# Mutating a helical minibinder against a cupin domain

The target was a cupin type-2 domain-containing protein from Burkholderiaceae, and the sequence used may represent one domain of it.

Target sequence: MQLQTGNLFSPEGKRGGDERIDVLVTGQRLNVERIVSTGQASPEGFWYDDSRAEWVALLSGAAVLEFEEDSTLHEMRPGDYVLIEPHCRHRVAWTHEEEQTVWLAIYHER

Starting minibinder, 82 residues: NEAERLFEEIDRLIDDYMEARDPDEPEFYRRVDPLLQELQRRLPPEYAAEVRKIAESVQRNRTFRILQMALFRLKEINKALQ

A model of the two together, with the target as the first chain:
């Protein structure tokens, strides 16, 4: 039997200008990803719009999410999470420019 | 024109993949990369460079998150060429 282990806070070198995304679990109705941001934010006019629900927690660092219908900025601190319903349009307005921001994202279908 | 057809084909391929119930991931990535490469050859240098970065990101991360960003960036390039 094989034990698969890891550490969500494992240090990462920079990888170009992109966020680091690691797929940790892939299932028929479930996907788990680790995302590391180092100051990336969504470009003007961009909104995520996914048919899957997303439960996302910020584990370290800091970020701000924006939801199209809400018009308010939602601050994220370590330990905060949000459940984003399918087709709920959102974007990453800001991530901390000097610290790594580590997210744990769970995508699931109903 | 041929660039617009490529933009439309790539859009359709990505949309179909993200909505598929049982997607064929290896086949999708095998198909999408040549289309992005052909698109690069048909665009002015500054836009071709941007499409190259998109293609690299798509292959490096292979997630729906990146595909949504790729679609957005490609649509913005197409609009700029109108």
């Amino acid at each position: 039997m094989q034990l698969q282990t890891g550490n969500l806070f494992s240090p990462e070198g920079k990888r170009g200008g992109d966020e680091r995304i690691d797929v940790l679990v892939t299932g028929q109705r479930l996907n788990v990803e680790r995302i590391v941001s180092t100051g990336q934010a969504s470009p003007e006019g961009f909104w995520y719009d996914d048919s899957r629900a997303e439960w996302v927690a910020l584990l370290s660092g800091a970020a701000v999410l924006e939801f199209e219908e809400d018009s308010t900025l939602h601050e994220m601190r370590p330990g905060d999470y949000v459940l984003i319903e399918p087709h709920c349009r959102h974007r990453v307005a800001w991530t901390h420019e000097e610290e790594q921001t580590v997210w744990l994202a769970i995508y699931h279908e109903r | 024109n041929e660039a617009e057809r490529l933009f439309e084909e790539i859009d359709r391929l990505i949309d179909d993949y993200m909505e598929a119930r049982d997607p064929d991931e290896p086949e999708f990535y095998r198909r999408v990369d040549p289309l992005l490469q052909e698109l690069q050859r048909r665009l002015p240098p500054e836009y071709a460079a941007e499409v190259r970065k998109i293609a690299e990101s798509v292959q490096r991360n292979r997630t729906f998150r990146i595909l949504q960003m790729a679609l957005f960036r490609l649509k913005e390039i197409n609009k700029a060429l109108q």

All structures and effects on binding described here were computed predictions, and none was measured at the bench.

The starting design met the target mainly through helix 4 and the loop before it. Binder R65 formed a salt bridge with target E19, lay against I21, I35 and Y48, and hydrogen-bonded to Y48. Further along the helix, Q68, M69 and F72 covered the target loop running from P43 to D49, while binder F64 rested on target R52. Binder N61, T63 and I66 gathered around I21 on a target strand, and S57 and R60 of helix 3 made polar contacts with target D18. This design served as the first lead, and each new design was made from the current lead and compared with it.

1. The first design carried F64Q, R65M and F72N in helix 4. F64 had touched target R52, R65 had bridged to target E19, and F72 had covered target P43, G45 and F46. The design ranked lower and was set aside. The binder adopted a different pose, with M65 against target A62, V64, E75, R77 and W94, N72 against W94 and E97, and Q64 without a lasting partner. Losing a charge and two aromatic rings together probably left too little to favor the original site.

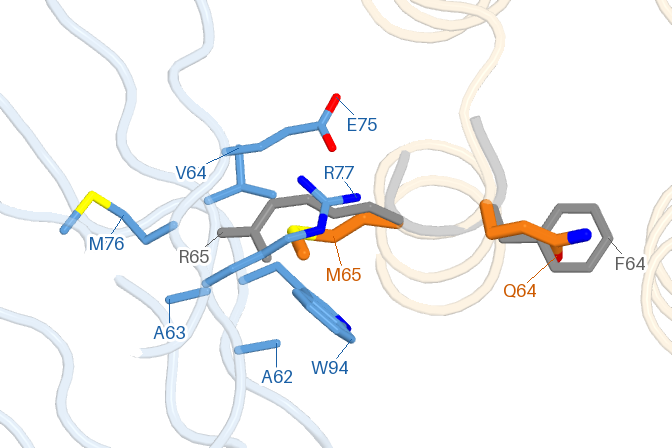
R65M and F64Q near target A62, V64, E75, R77 and W94, with the old binder laid onto the new pose, old side chains in gray, new ones in orange and target residues in blue. These views use one predicted model apiece and draw its polar contacts as dashes; the text goes by what most predictions agree on, which may be fewer bonds.

2. Next came N61Y in the binder's loop and M69L in helix 4. N61 had leaned on target I21, and M69 on target P43 and F46. The pair was predicted to strengthen binding greatly, and this design became the current lead. Y61 reached target R20 as well as I21, while L69 kept the partners of the methionine. The ring may have added useful surface, and the less flexible leucine may have settled more readily on the nonpolar loop patch, but this comparison could not separate the two.

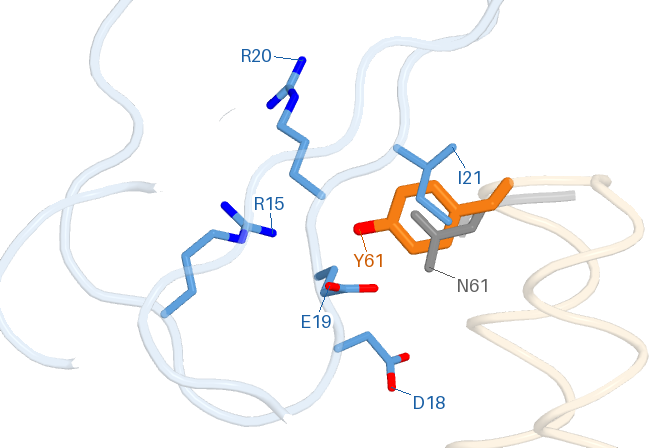
N61Y beside target R15, D18, E19, R20 and I21.

3. This design combined E38R, S57A and L69M. E38 in helix 2 had no regular target contact, S57 had hydrogen-bonded to target D18, and L69 had rested on target P43 and F46. The mutations were predicted to impair binding and were dropped. R38 found no partner, A57 only grazed D18, and M69 touched the same residues as the leucine. The missing hydroxyl, the return to a more flexible side chain, or both could have been responsible.

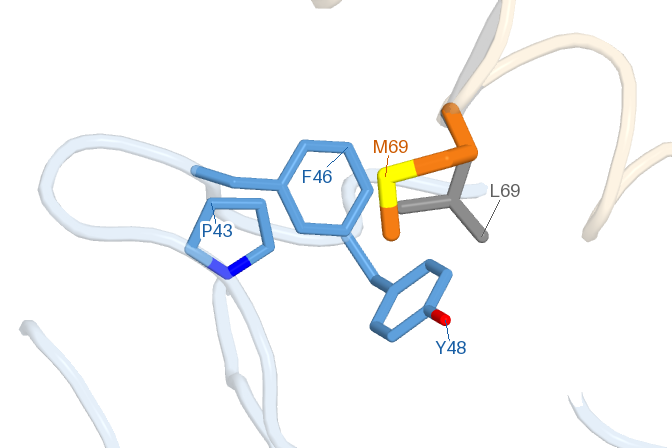
L69M with target P43, F46 and Y48.

4. P34G in helix 2 was paired with L71A in helix 4. Neither original residue had made sustained contact with the target. The design ranked far lower than the current lead, and the binder could not be placed reliably. An effect on the binder's own fold was conceivable, but the interface contacts did not explain the result.

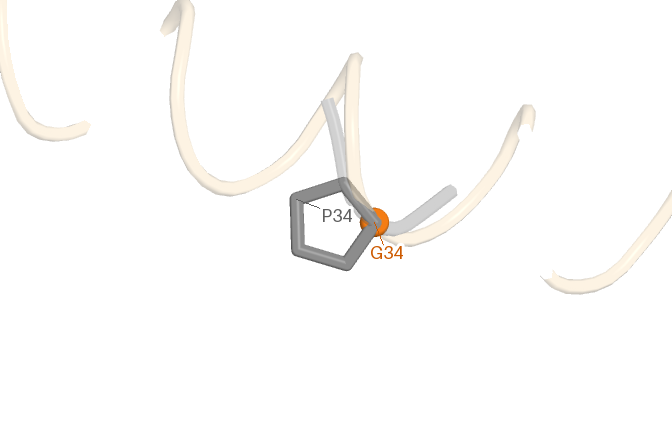
P34G, with the variant laid onto the earlier design's pose and no target residue close enough to draw.

5. Y61N and F64G removed two aromatic rings, the first from target R20 and I21 and the second from target R52. Together they were predicted to be harmless, though without benefit, so the lead was kept. N61 hydrogen-bonded to the backbone of target E19 and I21 and still lay against I21, whereas G64 had no consistent contact. Binder T63 also settled onto target I21, and I66 onto D18. These loop contacts may have made up for whatever the rings had provided.

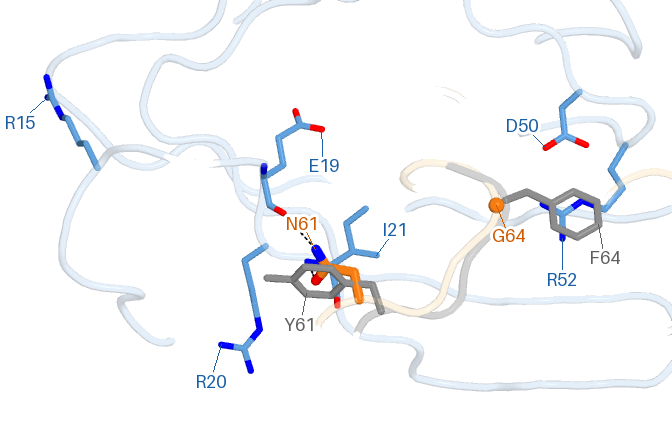
Y61N and F64G near target E19, R20, I21, D50 and R52.

6. E4A changed a helix 1 residue with no target partner, and L69P replaced the leucine lying on target P43 and F46. This design was predicted to weaken binding severely, and no dependable pose emerged. Proline lacks the backbone NH needed for helical hydrogen bonding, so distortion of helix 4 in the middle of the binding surface was the likeliest cause.

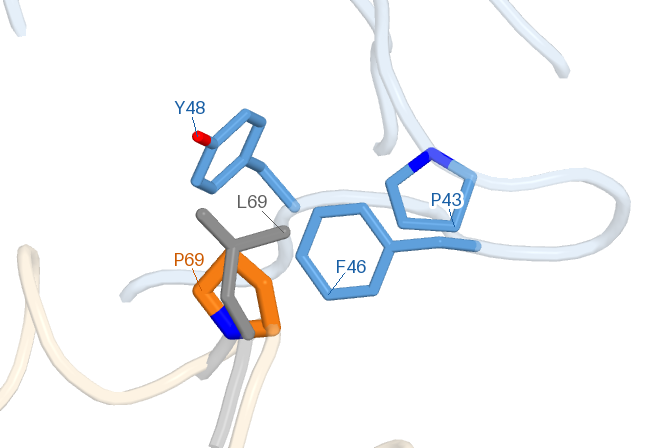
L69P with target P43, F46 and Y48.

7. The mutations here were E25K, at a helix 2 position outside the contacts, and F64D, at the residue resting on target R52. They were predicted to be very harmful, leaving the binder's position uncertain. An aspartate might seem a natural partner for R52, but target D50 and E33 were also in the neighborhood. Repulsion from those acids was one possible reason, although E25K could have contributed.

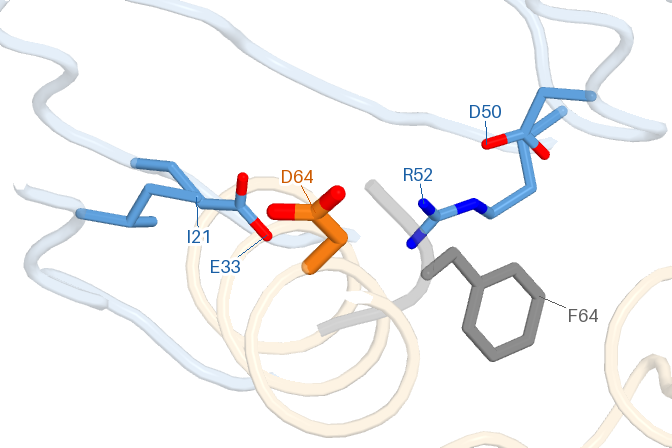
F64D near target I21, E33, D50 and R52, with the variant laid onto the earlier design's pose.

8. M18L, Y61N and F64N were made together. M18 in helix 1 had brushed target S51, Y61 had covered target R20 and I21, and F64 had met target R52. The design ranked about level with the current lead and did not replace it. L18 still brushed S51, and N64 made only glancing contact with R52. N61 lay against I21 and hydrogen-bonded to its backbone, and binder T63 again joined it there. As in design 5, a small neutral residue seemed acceptable at position 64, at least alongside N61.

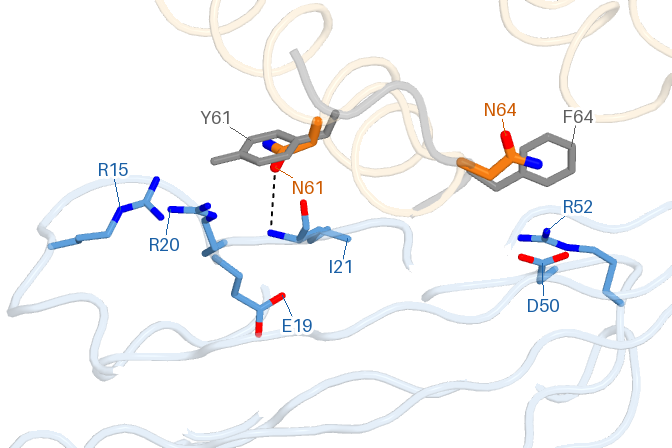
Y61N and F64N near target E19, R20, I21, D50 and R52.

9. Helix 4 received F64Y, R65T and F72L. F64 had lain on target R52, R65 had paired with target E19 while stretching across I21, I35 and Y48, and F72 had covered target P43, G45 and F46. Predicted binding was much weaker, and the complex had no trustworthy arrangement. Threonine could supply neither the reach nor the charge of arginine, which made R65T a plausible cause, but the ring at position 72 was lost at the same time.

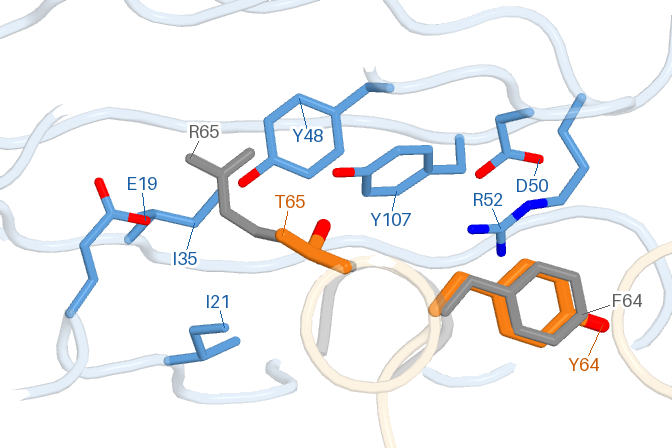
R65T and F64Y among target E19, I21, I35, Y48 and R52, with the variant laid onto the earlier design's pose.

10. This design brought together P34G, Y61N and I66T. P34 had no target partner, Y61 had rested on target R20 and I21, and I66 in helix 4 had also touched I21. The set was predicted to improve binding, and all three mutations passed into the current lead. G34 remained out of contact and T66 only skimmed I21, while N61 lay against I21 and hydrogen-bonded to the backbone of E19 and I21. Binder R60 gained a salt bridge with target D18, and T63 gained contact with I21. Smaller side chains at 61 and 66 may have let the loop sit more snugly, though no single mutation could be credited.

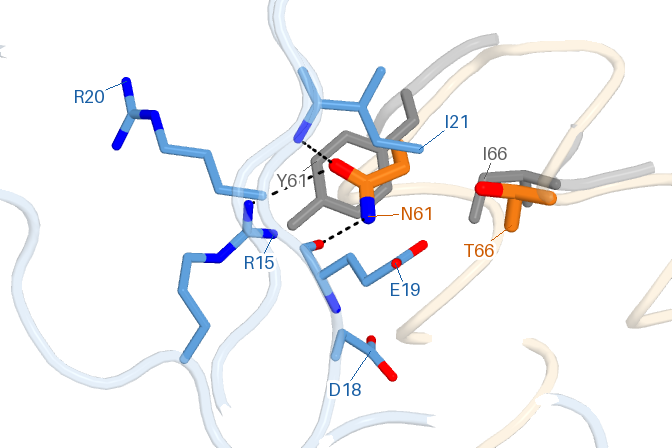
Y61N and I66T beside target R15, D18, E19, R20 and I21.

11. S57D altered the serine that hydrogen-bonded to target D18, and L69V shortened the leucine on target P43 and F46. The design ranked lower. D57 placed a negative charge against D18, and the salt bridge from binder R60 to that residue disappeared. V69 retained P43 and F46 and added Y48. Charge repulsion was a likely reason, perhaps compounded by the poorer fit of a beta-branched valine in a helix.

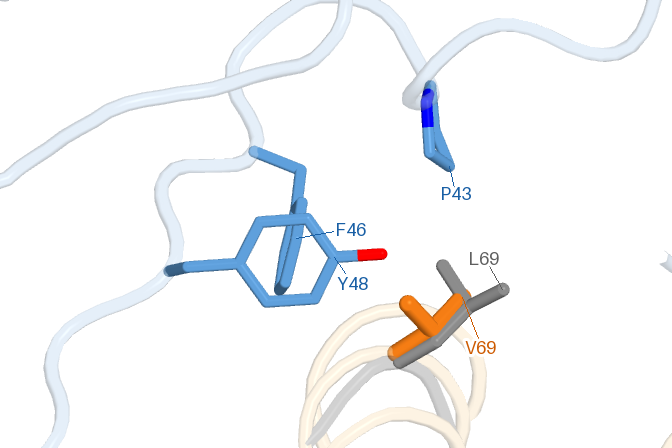
L69V with target P43, F46 and Y48.

12. R60D, R65Y and F72S replaced the arginines paired with target D18 and E19, respectively, and the ring over target P43, G45 and F46. The combination was predicted to impair binding sharply, and no pose could be assigned with confidence. It probably removed support at both ends of the site, taking positive charge away from the acidic loop and nonpolar surface away from the F46 patch. The share of each mutation remained unknown.

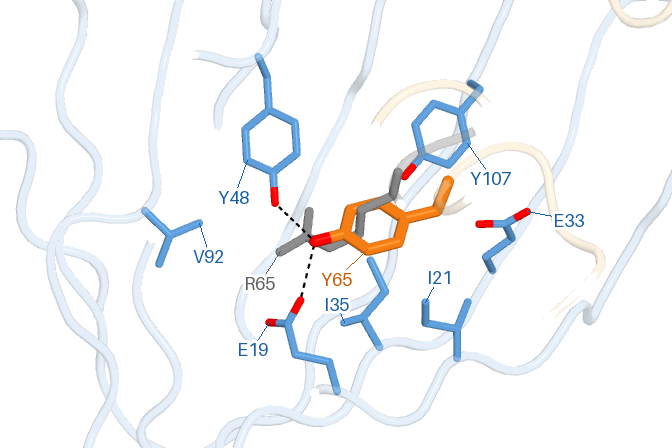
R65Y among target E19, I21, E33, I35, Y48, V92 and Y107.

13. R60E reversed the charge of the residue bridging to target D18, while L71S changed a helix 4 residue with no regular target contact. These mutations were predicted to be harmless, and with the ranking about equal the lead stayed as it was. E60 formed a salt bridge with target R15, binder R73 took over the pairing with D18, and S71 stayed out of contact. Because this target loop offered both charges, an exchange of partners apparently absorbed the reversal.

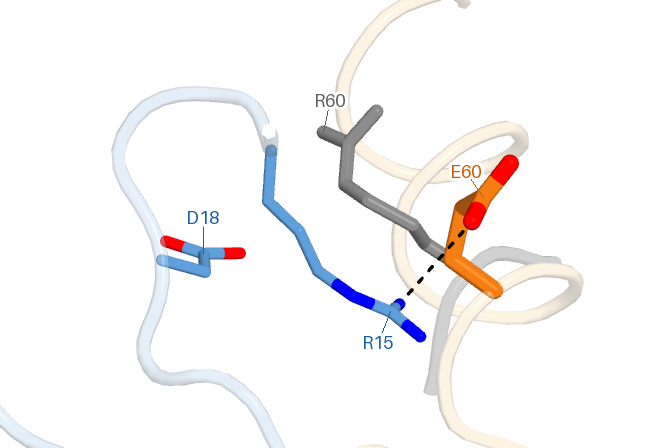
R60E with target R15 and D18.

14. M18L and E25K, both at positions without steady target contact in the current lead, accompanied L69E at the residue on target P43 and F46. The design was predicted to weaken binding. L18 and K25 gained no partners, E69 still lay on P43 and F46, and binder R21 formed a new salt bridge with target E109. The cost of stripping water from a carboxylate on a nonpolar patch may have outweighed that extra pairing.

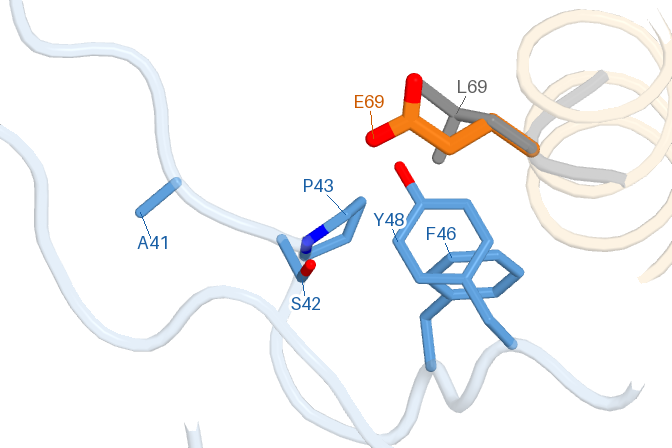
L69E near target A41, S42, P43, F46 and Y48.

15. F64G, Q68E and F72I ran along one face of helix 4. F64 had touched target R52, Q68 had lain on target F46 and Y48 while hydrogen-bonding to the D49 backbone, and F72 had covered target P43, G45 and F46. The design ranked far lower, with no reliable placement on the target. Since F64G had been tolerated in design 5, suspicion fell on the other two mutations. Glutamate lacks the hydrogen-bond donor of glutamine, and isoleucine lacks the flat face of phenylalanine.

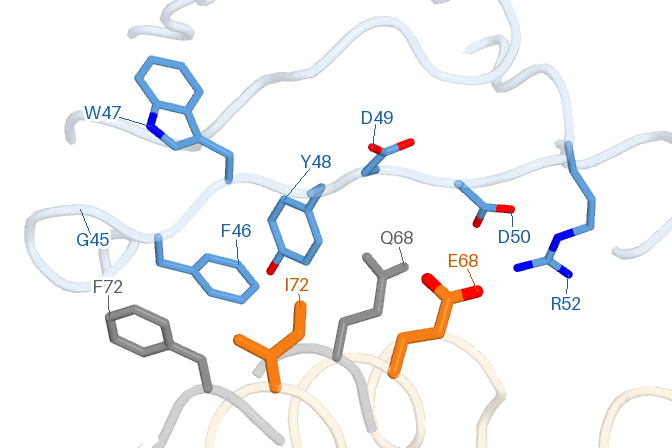
Q68E and F72I along target G45, F46, W47, Y48, D49 and D50.

16. N61Y was combined with Q68W. N61 had hydrogen-bonded to the backbone of target E19 and I21, and Q68 to that of target D49 while resting on F46 and Y48. The pair was predicted to be strongly harmful. Y61 kept the bond to E19 and lay on R20 and I21. W68 spread over F46, Y48, D49 and D50 but made no hydrogen bond to D49. Binder R60 also lost its bridge to target D18, and binder R21 came close to the like-charged target R29. Tyrosine at 61 had been part of an earlier lead, so the bulky tryptophan was the more likely cause, despite its wider contact.

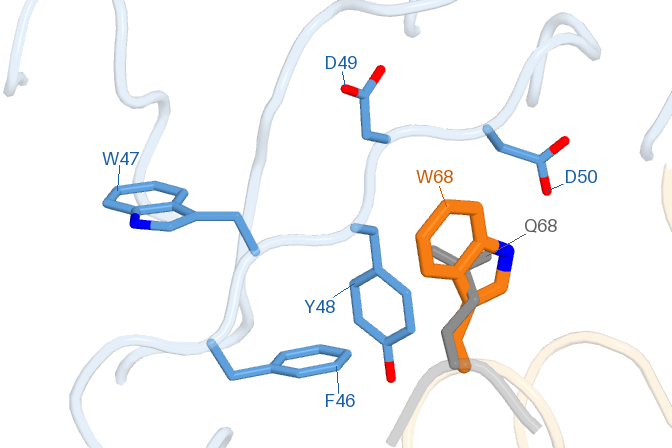
Q68W with target F46, W47, Y48, D49 and D50.

17. F64L changed the ring on target R52, and R65K changed the arginine that paired with target E19 and crossed I21, I35 and Y48. The design ranked lower than the current lead. L64 scarcely reached R52. K65 kept the nonpolar contacts and added target Y107, but its salt bridge went to target E54 instead of E19. Given the earlier tolerance at position 64, this suggested that the length and broad charged group of arginine mattered beyond its positive charge.

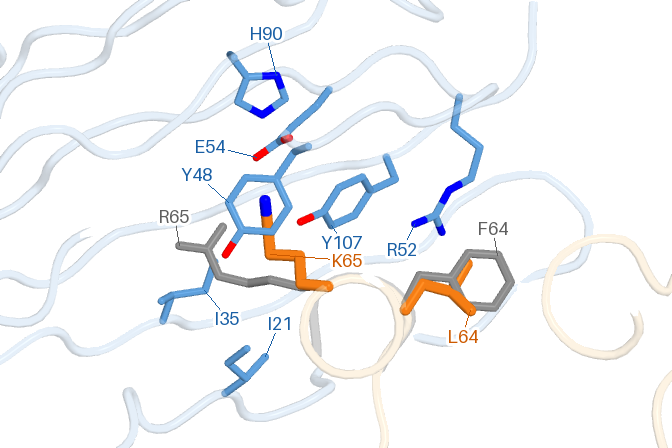
R65K and F64L among target I21, I35, Y48, R52, E54 and Y107.

18. S57H, F64E and L69I replaced the hydrogen-bond partner of target D18, the ring on target R52 and the leucine on target P43 and F46. They were predicted to weaken binding greatly and were not kept. H57 touched D18 without a hydrogen bond, E64 had no stable partner, and I69 met F46 and Y48 but left P43. Binder R65 did gain a hydrogen bond to target Y48. Several losses probably added up, and the acid at position 64 echoed design 7.

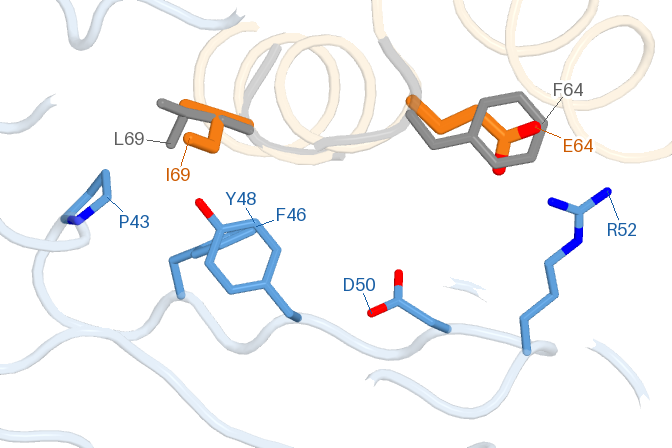
L69I and F64E near target P43, F46, Y48, D50 and R52.

The best design overall was design 10, which ranked far higher than the start. It differed from the start by P34G, I66T and M69L, position 61 having returned to asparagine, and its interface was predicted with confidence.

Final sequence: NEAERLFEEIDRLIDDYMEARDPDEPEFYRRVDGLLQELQRRLPPEYAAEVRKIAESVQRNRTFRTLQLALFRLKEINKALQ

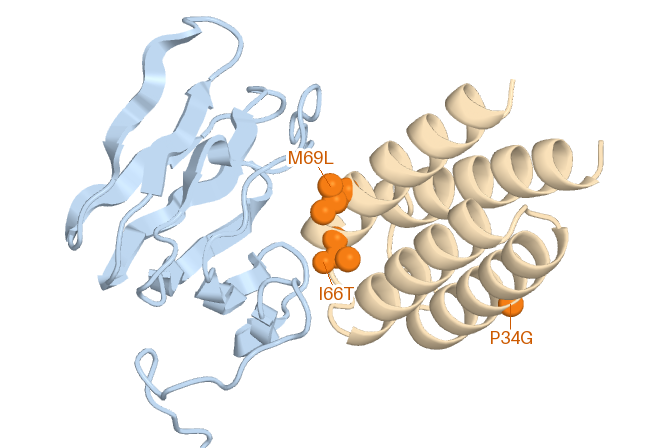
The whole final complex, with the target in pale blue, the binder in pale orange and the side chains that differ from the start as orange spheres.

The predictions favored a binder that laid helix 4 across the target's P43 to D49 loop and reached the strand residues I21 and I35. Its central residues were arginine at 65, pairing with target E19 while covering nonpolar surface; glutamine at 68, hydrogen-bonding to the D49 backbone; and leucine at 69 and phenylalanine at 72, covering target P43 and F46. Every design that replaced one of these ranked lower, although each carried other mutations, so the individual preferences remained inferences.

Around that center, the predictions favored serine at 57 for a hydrogen bond to target D18, and asparagine at 61 for the backbone of E19 and I21, with threonines at 63 and 66 nearby. Tyrosine was also workable at 61 in an earlier lead. Position 60 accepted either arginine or glutamate, and position 64 accepted phenylalanine, glycine or asparagine. The predictions argued against acids at 57, 64, 68 or 69, a bulky ring at 68, and proline or beta-branched side chains at 69.